Biochemist: A glutamate on a helix of our target, Putative minor capsid protein 2, stands out because a tryptophan and arginines from the binder all converge on it. The binder is an antibody Fv, numbered sequentially along each chain.

The target sequence is: MIRIKAKMQWNTDPKVKVTKALEKAQVVLDEQVLKDSNYFIPKDTGQLEDSSIIASRIGEGELIWDTKYARKVYYGVDINFHTDMNPNAQALWFEAAKSRFLSDWVRAAGQEVKDNI

The starting design is: VH: QITLKESGPTLVKPTQTLTLTCTFSGFPLSNWADSLSWIRQPPGKALEWLASIFNKDIDFNNPSLKSRLTVTKDTSKNQVVLTMTNMDPVDTATYYCARSKRPPGVPRLSEIWGQGTLVTVSS VL: DIQMTQSPSSLSTSVGDRVTITCRASQDIIIDLAWYQQKPGKAPKLLIYAANNLHSGVASRFSGSGSGTDFTFTISSLQPEDVATYFCQQNNRLRYTFGQGTKLEIK

Folding the sequences together gives this model.
Amino acid sequence: MIRIKAKMQWNTDPKVKVTKALEKAQVVLDEQVLKDSNYFIPKDTGQLEDSSIIASRIGEGELIWDTKYARKVYYGVDINFHTDMNPNAQALWFEAAKSRFLSDWVRAAGQEVKDNI
Amino acid sequence: QITLKESGPTLVKPTQTLTLTCTFSGFPLSNWADSLSWIRQPPGKALEWLASIFNKDIDFNNPSLKSRLTVTKDTSKNQVVLTMTNMDPVDTATYYCARSKRPPGVPRLSEIWGQGTLVTVSS
Amino acid sequence: DIQMTQSPSSLSTSVGDRVTITCRASQDIIIDLAWYQQKPGKAPKLLIYAANNLHSGVASRFSGSGSGTDFTFTISSLQPEDVATYFCQQNNRLRYTFGQGTKLEIK
Repeated sequence: MIRIKAKMQWNTDPKVKVTKALEKAQVVLDEQVLKDSNYFIPKDTGQLEDSSIIASRIGEGELIWDTKYARKVYYGVDINFHTDMNPNAQALWFEAAKSRFLSDWVRAAGQEVKDNI
Repeated sequence: QITLKESGPTLVKPTQTLTLTCTFSGFPLSNWADSLSWIRQPPGKALEWLASIFNKDIDFNNPSLKSRLTVTKDTSKNQVVLTMTNMDPVDTATYYCARSKRPPGVPRLSEIWGQGTLVTVSS
Repeated sequence: DIQMTQSPSSLSTSVGDRVTITCRASQDIIIDLAWYQQKPGKAPKLLIYAANNLHSGVASRFSGSGSGTDFTFTISSLQPEDVATYFCQQNNRLRYTFGQGTKLEIK
């Protein structure tokens, strides 16, 4: 099991009137992070990616890859991953996505807040 | 067997509020992997995504229409309701509900569509 | 917003011909592109997802290719029942957006 927390944090506590906008923005963030992380996921049968669809708690900032081998594969930077199914496959797929897409994630979440206040 | 059917008025006057209901069956809309989307198509024009709702009672809306749209669900009746305020003749379109899901390995897809309902906005 | 531009806007060709429709995204959408078929008075039907994956029950004469910003939809041998409007859609980022459509007709 690999569990990633992708929760938004603000510099100050939001007013109650903006709580709904923050909930919507969290959904947008979780969707984008999961999709972008899975772009780099090692893929053979698709079980690892499928487990993230079932186990993740979208809207709650919890992205979960729930297989017996998830931790071994995630931290297995020396593993030669099969790339026929996913040519972008690598270990640390969340970190790979973050290094490429973090600014896009922050922008998308921020825009969702702005669009709903 | 998944089915979706849009229902509601076909003629609405400018400034009125449109309420459309999508009645669905064959999936539970009980987890985040399933969602229901509203998509419209003005006559002869491109499809436009309006809003989506899934297992939380949180809708998210096309920002160009955000203040006008609300989507709610009643899972006990297998219904999702679109409410769109301040209708204008430019809002004349066929309105579809669609089941969108997250298949393994891909982003959300509008896989199953209702037949659509034409809503005309005129005096 | 990610703008999706289809080309051509309309196409008239003969039964048996190869049909090619292109779709360009205003930014990199990786492979997150779907193709839909819409016949007059009907709802869209999903044909292809993730750029090149054929949806269940869709005839093998339909195919898709591309990645990044440039995508192609192909009908290998046009059949009479393929007369329709075809749309691409990006599902990489909210707000999901559609191409303006390509109307396909038979001469």

Structural biologist: That is target E31, met by heavy-chain W32, R102 and R108. Every structure and outcome here is computed rather than measured, so real binding may differ.

Biochemist: Is the heavy-chain K56H variant going to bind the target worse than the starting design?

Structural biologist: No, it is predicted to bind about equally. The lysine in CDR-H2 forms a salt bridge with target E60, whereas the histidine hydrogen bonds to the backbone of target I58. Elsewhere, heavy-chain K66 and P104 gain contacts, and light-chain D28 loses its salt bridge with target R100. These exchanges seem to balance, and the start remains our working design.

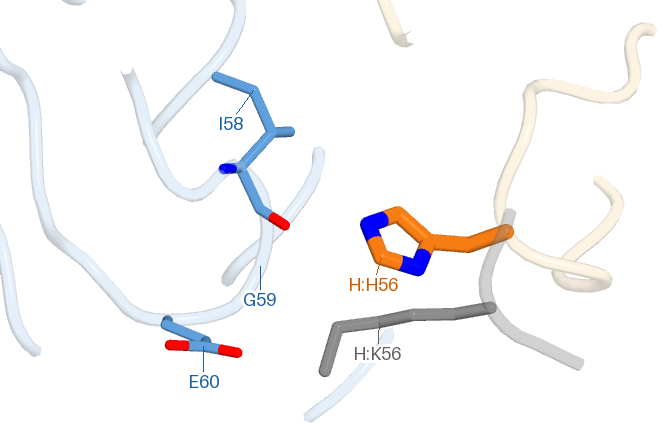
Heavy-chain K56H is shown near target I58, G59 and E60, with the old side chain gray, the new one orange and target residues blue. Throughout, dashed lines are the polar contacts of just the one model drawn; the discussion ignores those that don't recur across predictions.

Biochemist: Should I prioritize light-chain N92K when choosing which binders to make?

Structural biologist: There is no particular reason to, as predicted binding is essentially unchanged. This CDR-L3 position keeps its backbone hydrogen bond to target Q32, adds one to target K35, and now forms a salt bridge with target D36. However, heavy-chain W32 trades its contacts with target L34 and I53 for others, which may offset the gain. We keep the asparagine.

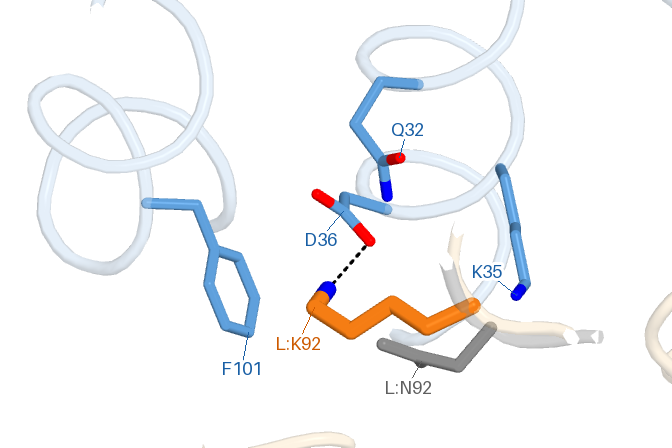
Light-chain N92K is shown with target Q32, K35, D36 and F101.

Biochemist: Is the heavy-chain P107Q variant a better binder than the working design?

Structural biologist: No, they are on par in the predictions. The proline in CDR-H3 rests against target K35, and glutamine does the same. That contact apparently doesn't require the rigid ring, but glutamine brings no advantage, so proline stays.

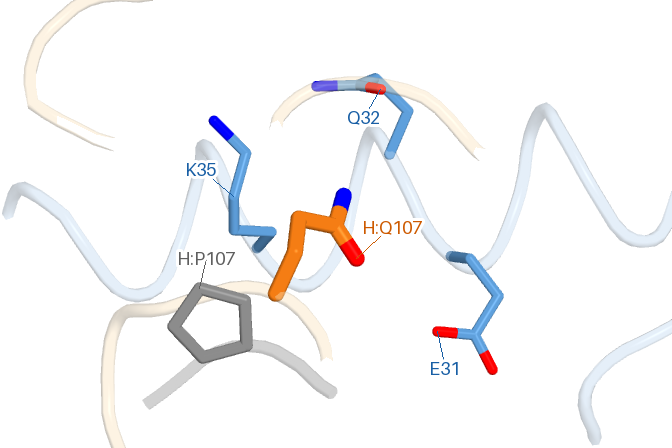
Heavy-chain P107Q is shown with target E31, Q32 and K35.

Biochemist: Tell me if heavy-chain S35A compromises binding.

Structural biologist: No, binding is expected to stay about the same. Neither serine nor alanine at this CDR-H1 position makes a lasting contact with the target, so the hydroxyl probably matters little to the interface. The working design is unchanged.

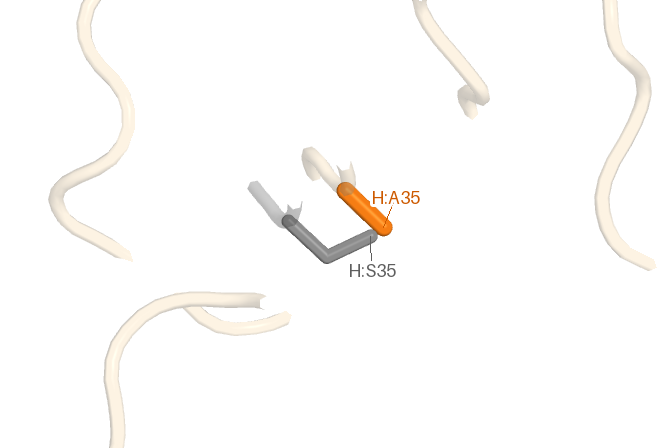
Heavy-chain S35A is shown with no target residue close enough to draw.

Biochemist: Will heavy-chain G105R make the design bind worse?

Structural biologist: No, it is predicted to bind better. The glycine in CDR-H3 offers a backbone hydrogen bond to target E49. Arginine instead lies against target E49 and N86, and despite the opposite charges, its contact with E49 is packing rather than a salt bridge.

Nearby, the backbone of heavy-chain P104 gains a hydrogen bond to target N38, and heavy-chain R102 engages target E31 more extensively, though heavy-chain W32 loses packing against target E31 and L34. The long side chain may help seat the loop on the target. This mutation enters the working design.

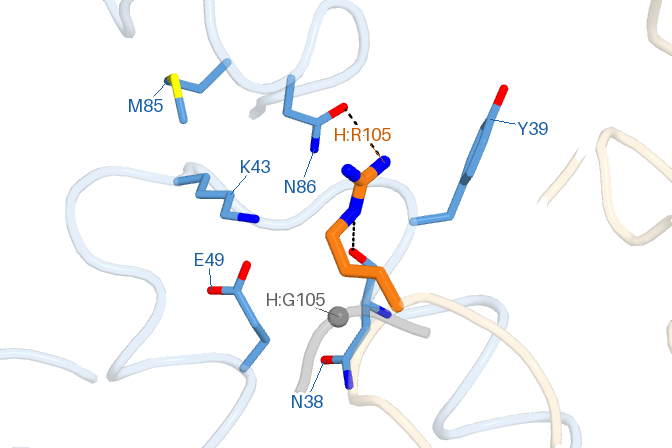
Heavy-chain G105R is shown with target N38, Y39, K43, E49, M85 and N86.

Biochemist: On that background, does light-chain N92L deserve priority?

Structural biologist: Not particularly, since modelled binding is about level. The backbone hydrogen bond to target Q32 goes, and leucine only grazes that residue. The binder also shifts on the target, bringing light-chain R93 against target V28, A108 and Q111 while the heavy chain loses contacts with target K24 and D115. The light chain seems to gain what the heavy chain gives up, and the mutation is not kept.

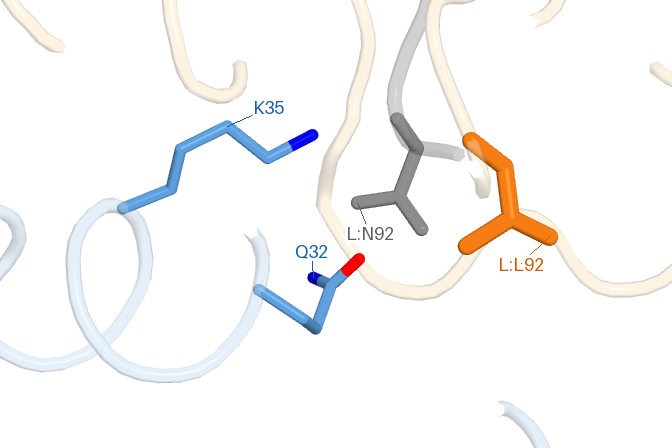
Light-chain N92L is shown with target Q32 and K35.

Biochemist: Does heavy-chain P107D give a better binder than the working design?

Structural biologist: No, it is predicted to be a poorer binder. You might expect aspartate to pair with target K35, which the proline touches, but it finds no stable partner. Heavy-chain R102 also loses its packing and hydrogen bond with target E31. Since glutamine is tolerated here on the starting background, I suspect aspartate's charge or shorter reach more than the loss of the ring. We retain proline.

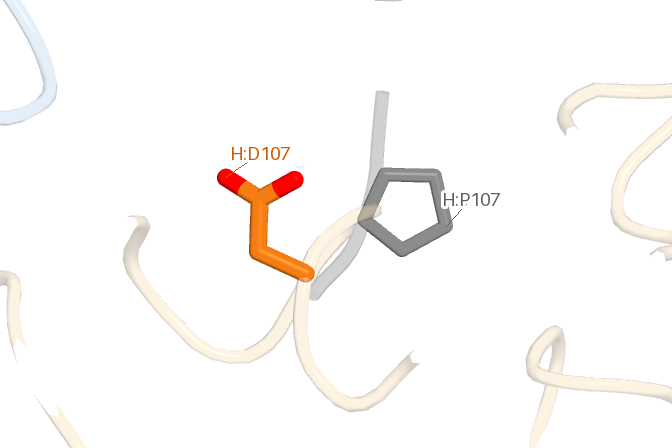
Heavy-chain P107D is shown with the old binder laid onto the new pose and no target residue near enough to draw.

Biochemist: Does light-chain I30R compromise binding?

Structural biologist: It doesn't; it strengthens predicted binding. The isoleucine in CDR-L1 sits against the aromatic rings of target Y39 and F101. Arginine still lies against target F101 and also forms salt bridges with target D36 and D104.

That suits a patch where aromatic and acidic residues meet, because arginine has a hydrocarbon stem for packing and a broad, positively charged tip. The new pairings presumably outweigh repulsion from nearby target K35. The working design now carries light-chain I30R along with heavy-chain G105R.

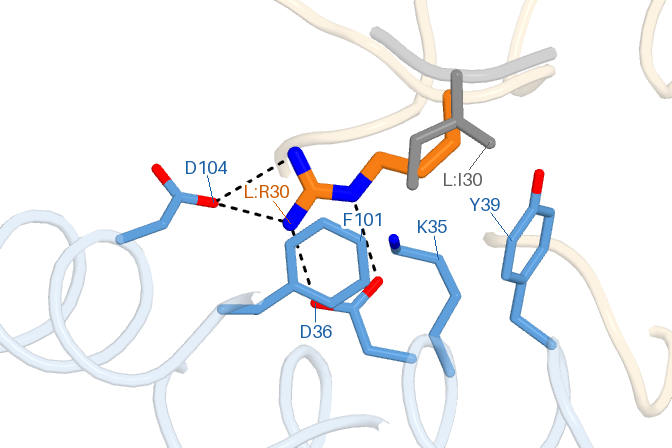
Light-chain I30R is shown with target K35, D36, Y39, F101 and D104.

Biochemist: With that arginine in place, is the light-chain N92L variant going to bind worse?

Structural biologist: Yes, this time the prediction is worse. The asparagine now only brushes target Q32 and K35, and leucine has no consistent contact. Salt bridges disappear elsewhere, between heavy-chain D59 and target K24 and between light-chain R95 and target D115, so the cost looks indirect. A mutation that is neutral on one background can hurt on another, and we leave this one out.

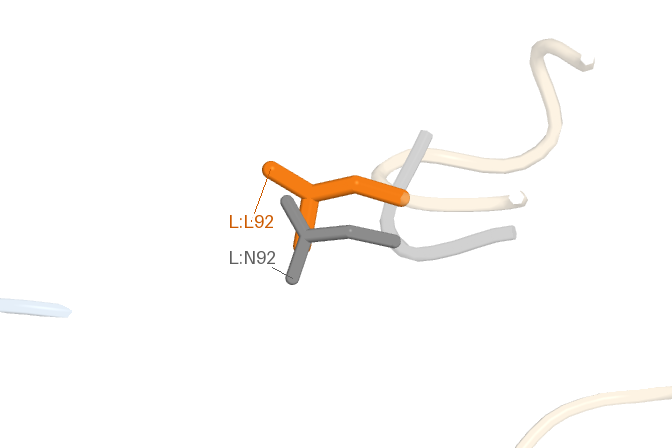
Light-chain N92L is shown with the old binder superimposed on the new pose and no target residue close enough to draw.

Biochemist: Should I put heavy-chain R102Y+S110I high on the list to make?

Structural biologist: Yes, prioritize it, because computed binding rises. Both positions are in CDR-H3. The arginine forms a salt bridge with target E31 and lies against target K35 and I53, whereas the tyrosine has no persistent contact. Heavy-chain position 110 has none as either serine or isoleucine.

The contacts therefore don't explain the gain, and since the mutations arrive together, neither can take the credit alone. Both join the working design.

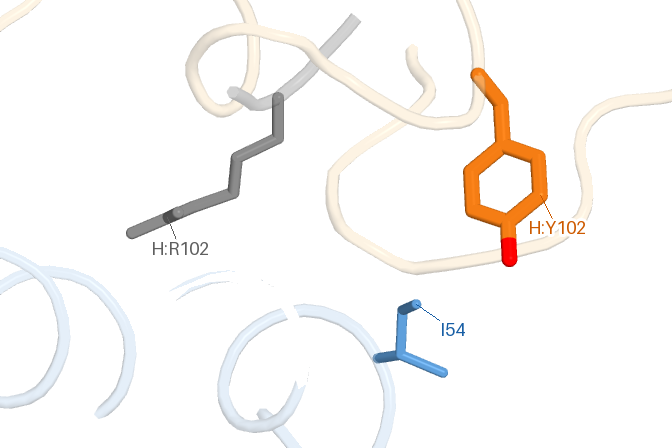
Heavy-chain R102Y is shown near target I54, with the old binder laid onto the new pose.

Biochemist: Is the light-chain R95P version a better binder than this working design?

Structural biologist: No, it is predicted to be far poorer. This CDR-L3 arginine forms salt bridges with target E112 and D115 and also rests against the latter. Proline engages neither, and neighbouring light-chain L94 loses its packing against target E31. Some heavy-chain contacts appear, but they evidently don't compensate. Losing the positive charge beside an acidic patch is the likely cause, and proline's restricted backbone may also distort the loop. Arginine stays.

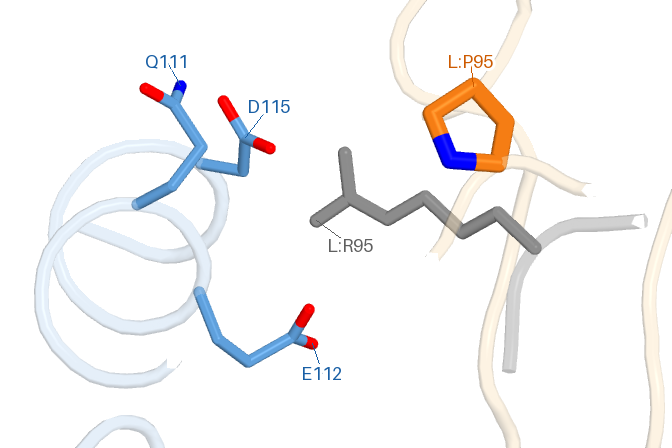
Light-chain R95P is shown with target Q111, E112 and D115.

Biochemist: Tell me whether binding suffers with heavy-chain F60Q.

Structural biologist: Yes, modelled binding is compromised. The phenylalanine in CDR-H2 nestles against target K24, V27 and E112, while glutamine only skims target K24 and E112. Next door, the backbone of heavy-chain D59 loses its hydrogen bond to target K24.

Although that surface includes charged residues, their hydrocarbon stems and the valine can offer a nonpolar bed. A flat ring probably fills it better than a flexible polar amide, and we keep phenylalanine.

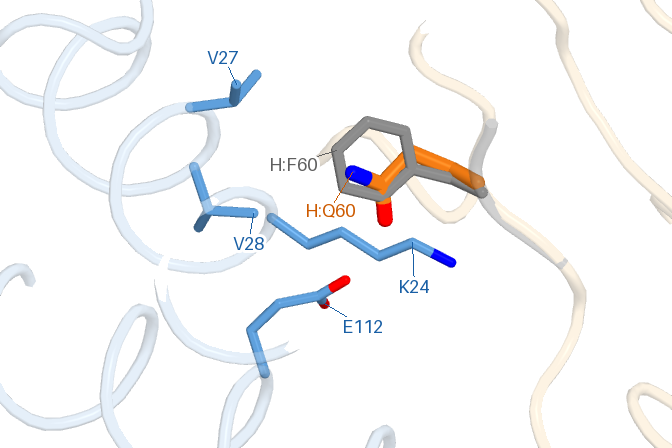
Heavy-chain F60Q is shown with target K24, V27, V28 and E112.

Biochemist: Will the light-chain R30K+R93K variant bind the target worse?

Structural biologist: Yes, far worse, according to the prediction. At light-chain position 30, lysine preserves the salt bridge with target D36 and the packing against target Y39 and F101, but loses target D104. Light-chain R93, in CDR-L3, hydrogen bonds to target Q32, lies against target Q32 and A108, and also pairs with target D104. Lysine there hardly reaches target Q32.

Charge is conserved, yet neither position now pairs with target D104. That suggests arginine's reach and hydrogen bonding geometry matter, though I can't divide the loss between the mutations. Neither is carried forward.

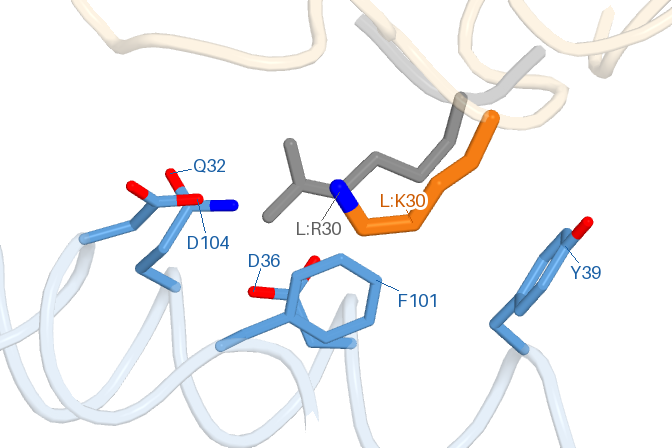
Light-chain R30K is shown with target Q32, D36, Y39, F101 and D104.

Biochemist: Is light-chain R30N on its own worth prioritizing?

Structural biologist: No, deprioritize it, as predicted binding falls sharply. Asparagine touches target Y39 and hydrogen bonds to target Y39 and R100, but it gives up the salt bridges with target D36 and D104 and the packing against target F101. Hydrogen bonds from a short, neutral side chain seem a poor substitute, so the working design stands.

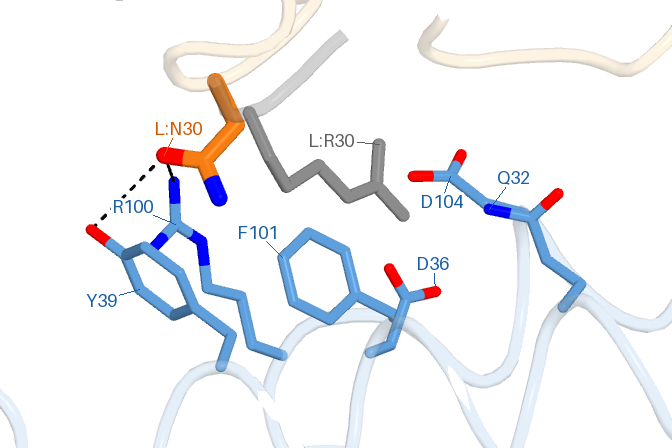
Light-chain R30N is shown with target Q32, D36, Y39, R100, F101 and D104.

Biochemist: Does light-chain R30Y make a better binder than the working design?

Structural biologist: No, it is expected to be much poorer. Tyrosine keeps the packing against target Y39 and F101 and adds a hydrogen bond to target N88, but it cannot form the salt bridges with target D36 and D104. Heavy-chain R105 also gains contacts, which bring it near the like charge of target K43. Because the aromatic packing survives, the missing salt bridges are the likeliest explanation. We keep arginine.

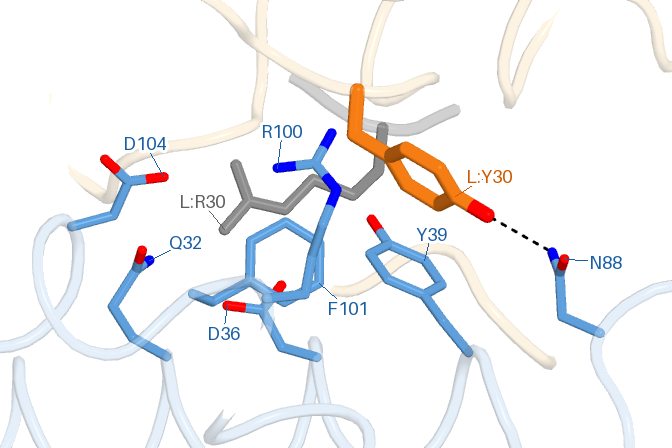
Light-chain R30Y is shown with target Q32, D36, Y39, N88, R100, F101 and D104.

Biochemist: Which design comes out best overall?

Structural biologist: The one with heavy-chain R102Y+G105R+S110I and light-chain I30R. It is predicted to bind far better than the start, and its interface is modelled with confidence.

Its sequence is: VH: QITLKESGPTLVKPTQTLTLTCTFSGFPLSNWADSLSWIRQPPGKALEWLASIFNKDIDFNNPSLKSRLTVTKDTSKNQVVLTMTNMDPVDTATYYCARSKYPPRVPRLIEIWGQGTLVTVSS VL: DIQMTQSPSSLSTSVGDRVTITCRASQDIRIDLAWYQQKPGKAPKLLIYAANNLHSGVASRFSGSGSGTDFTFTISSLQPEDVATYFCQQNNRLRYTFGQGTKLEIK

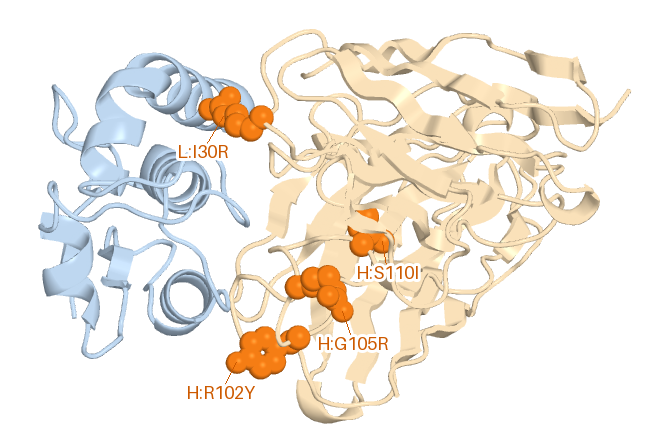
The whole final complex is shown with the target pale blue, the binder pale orange and the side chains that differ from the start as orange spheres.

Biochemist: So what does this target want from a binder?

Structural biologist: The predictions favor arginines facing the acidic residues on its helices. Light-chain R30 pairs with target D36 and D104 while lying against target Y39 and F101, light-chain R93 also reaches target D104, and light-chain R95 pairs with target E112 and D115. They also favor a ring at heavy-chain F60, against target K24, V27 and E112.

Heavy-chain W32 and R108 and light-chain L94 surround target E31, though no variant tests them. In CDR-H3, the predictions favor heavy-chain R105 and the Y102 and I110 pair, even though none holds a steady target contact in the final complex.

They argue against replacing light-chain R30 with a neutral residue, swapping light-chain R30 and R93 together for lysines, or putting proline at light-chain position 95. Glutamine at heavy-chain position 60, aspartate at heavy-chain position 107 and, once light-chain R30 is present, leucine at light-chain position 92 are also predicted to weaken binding.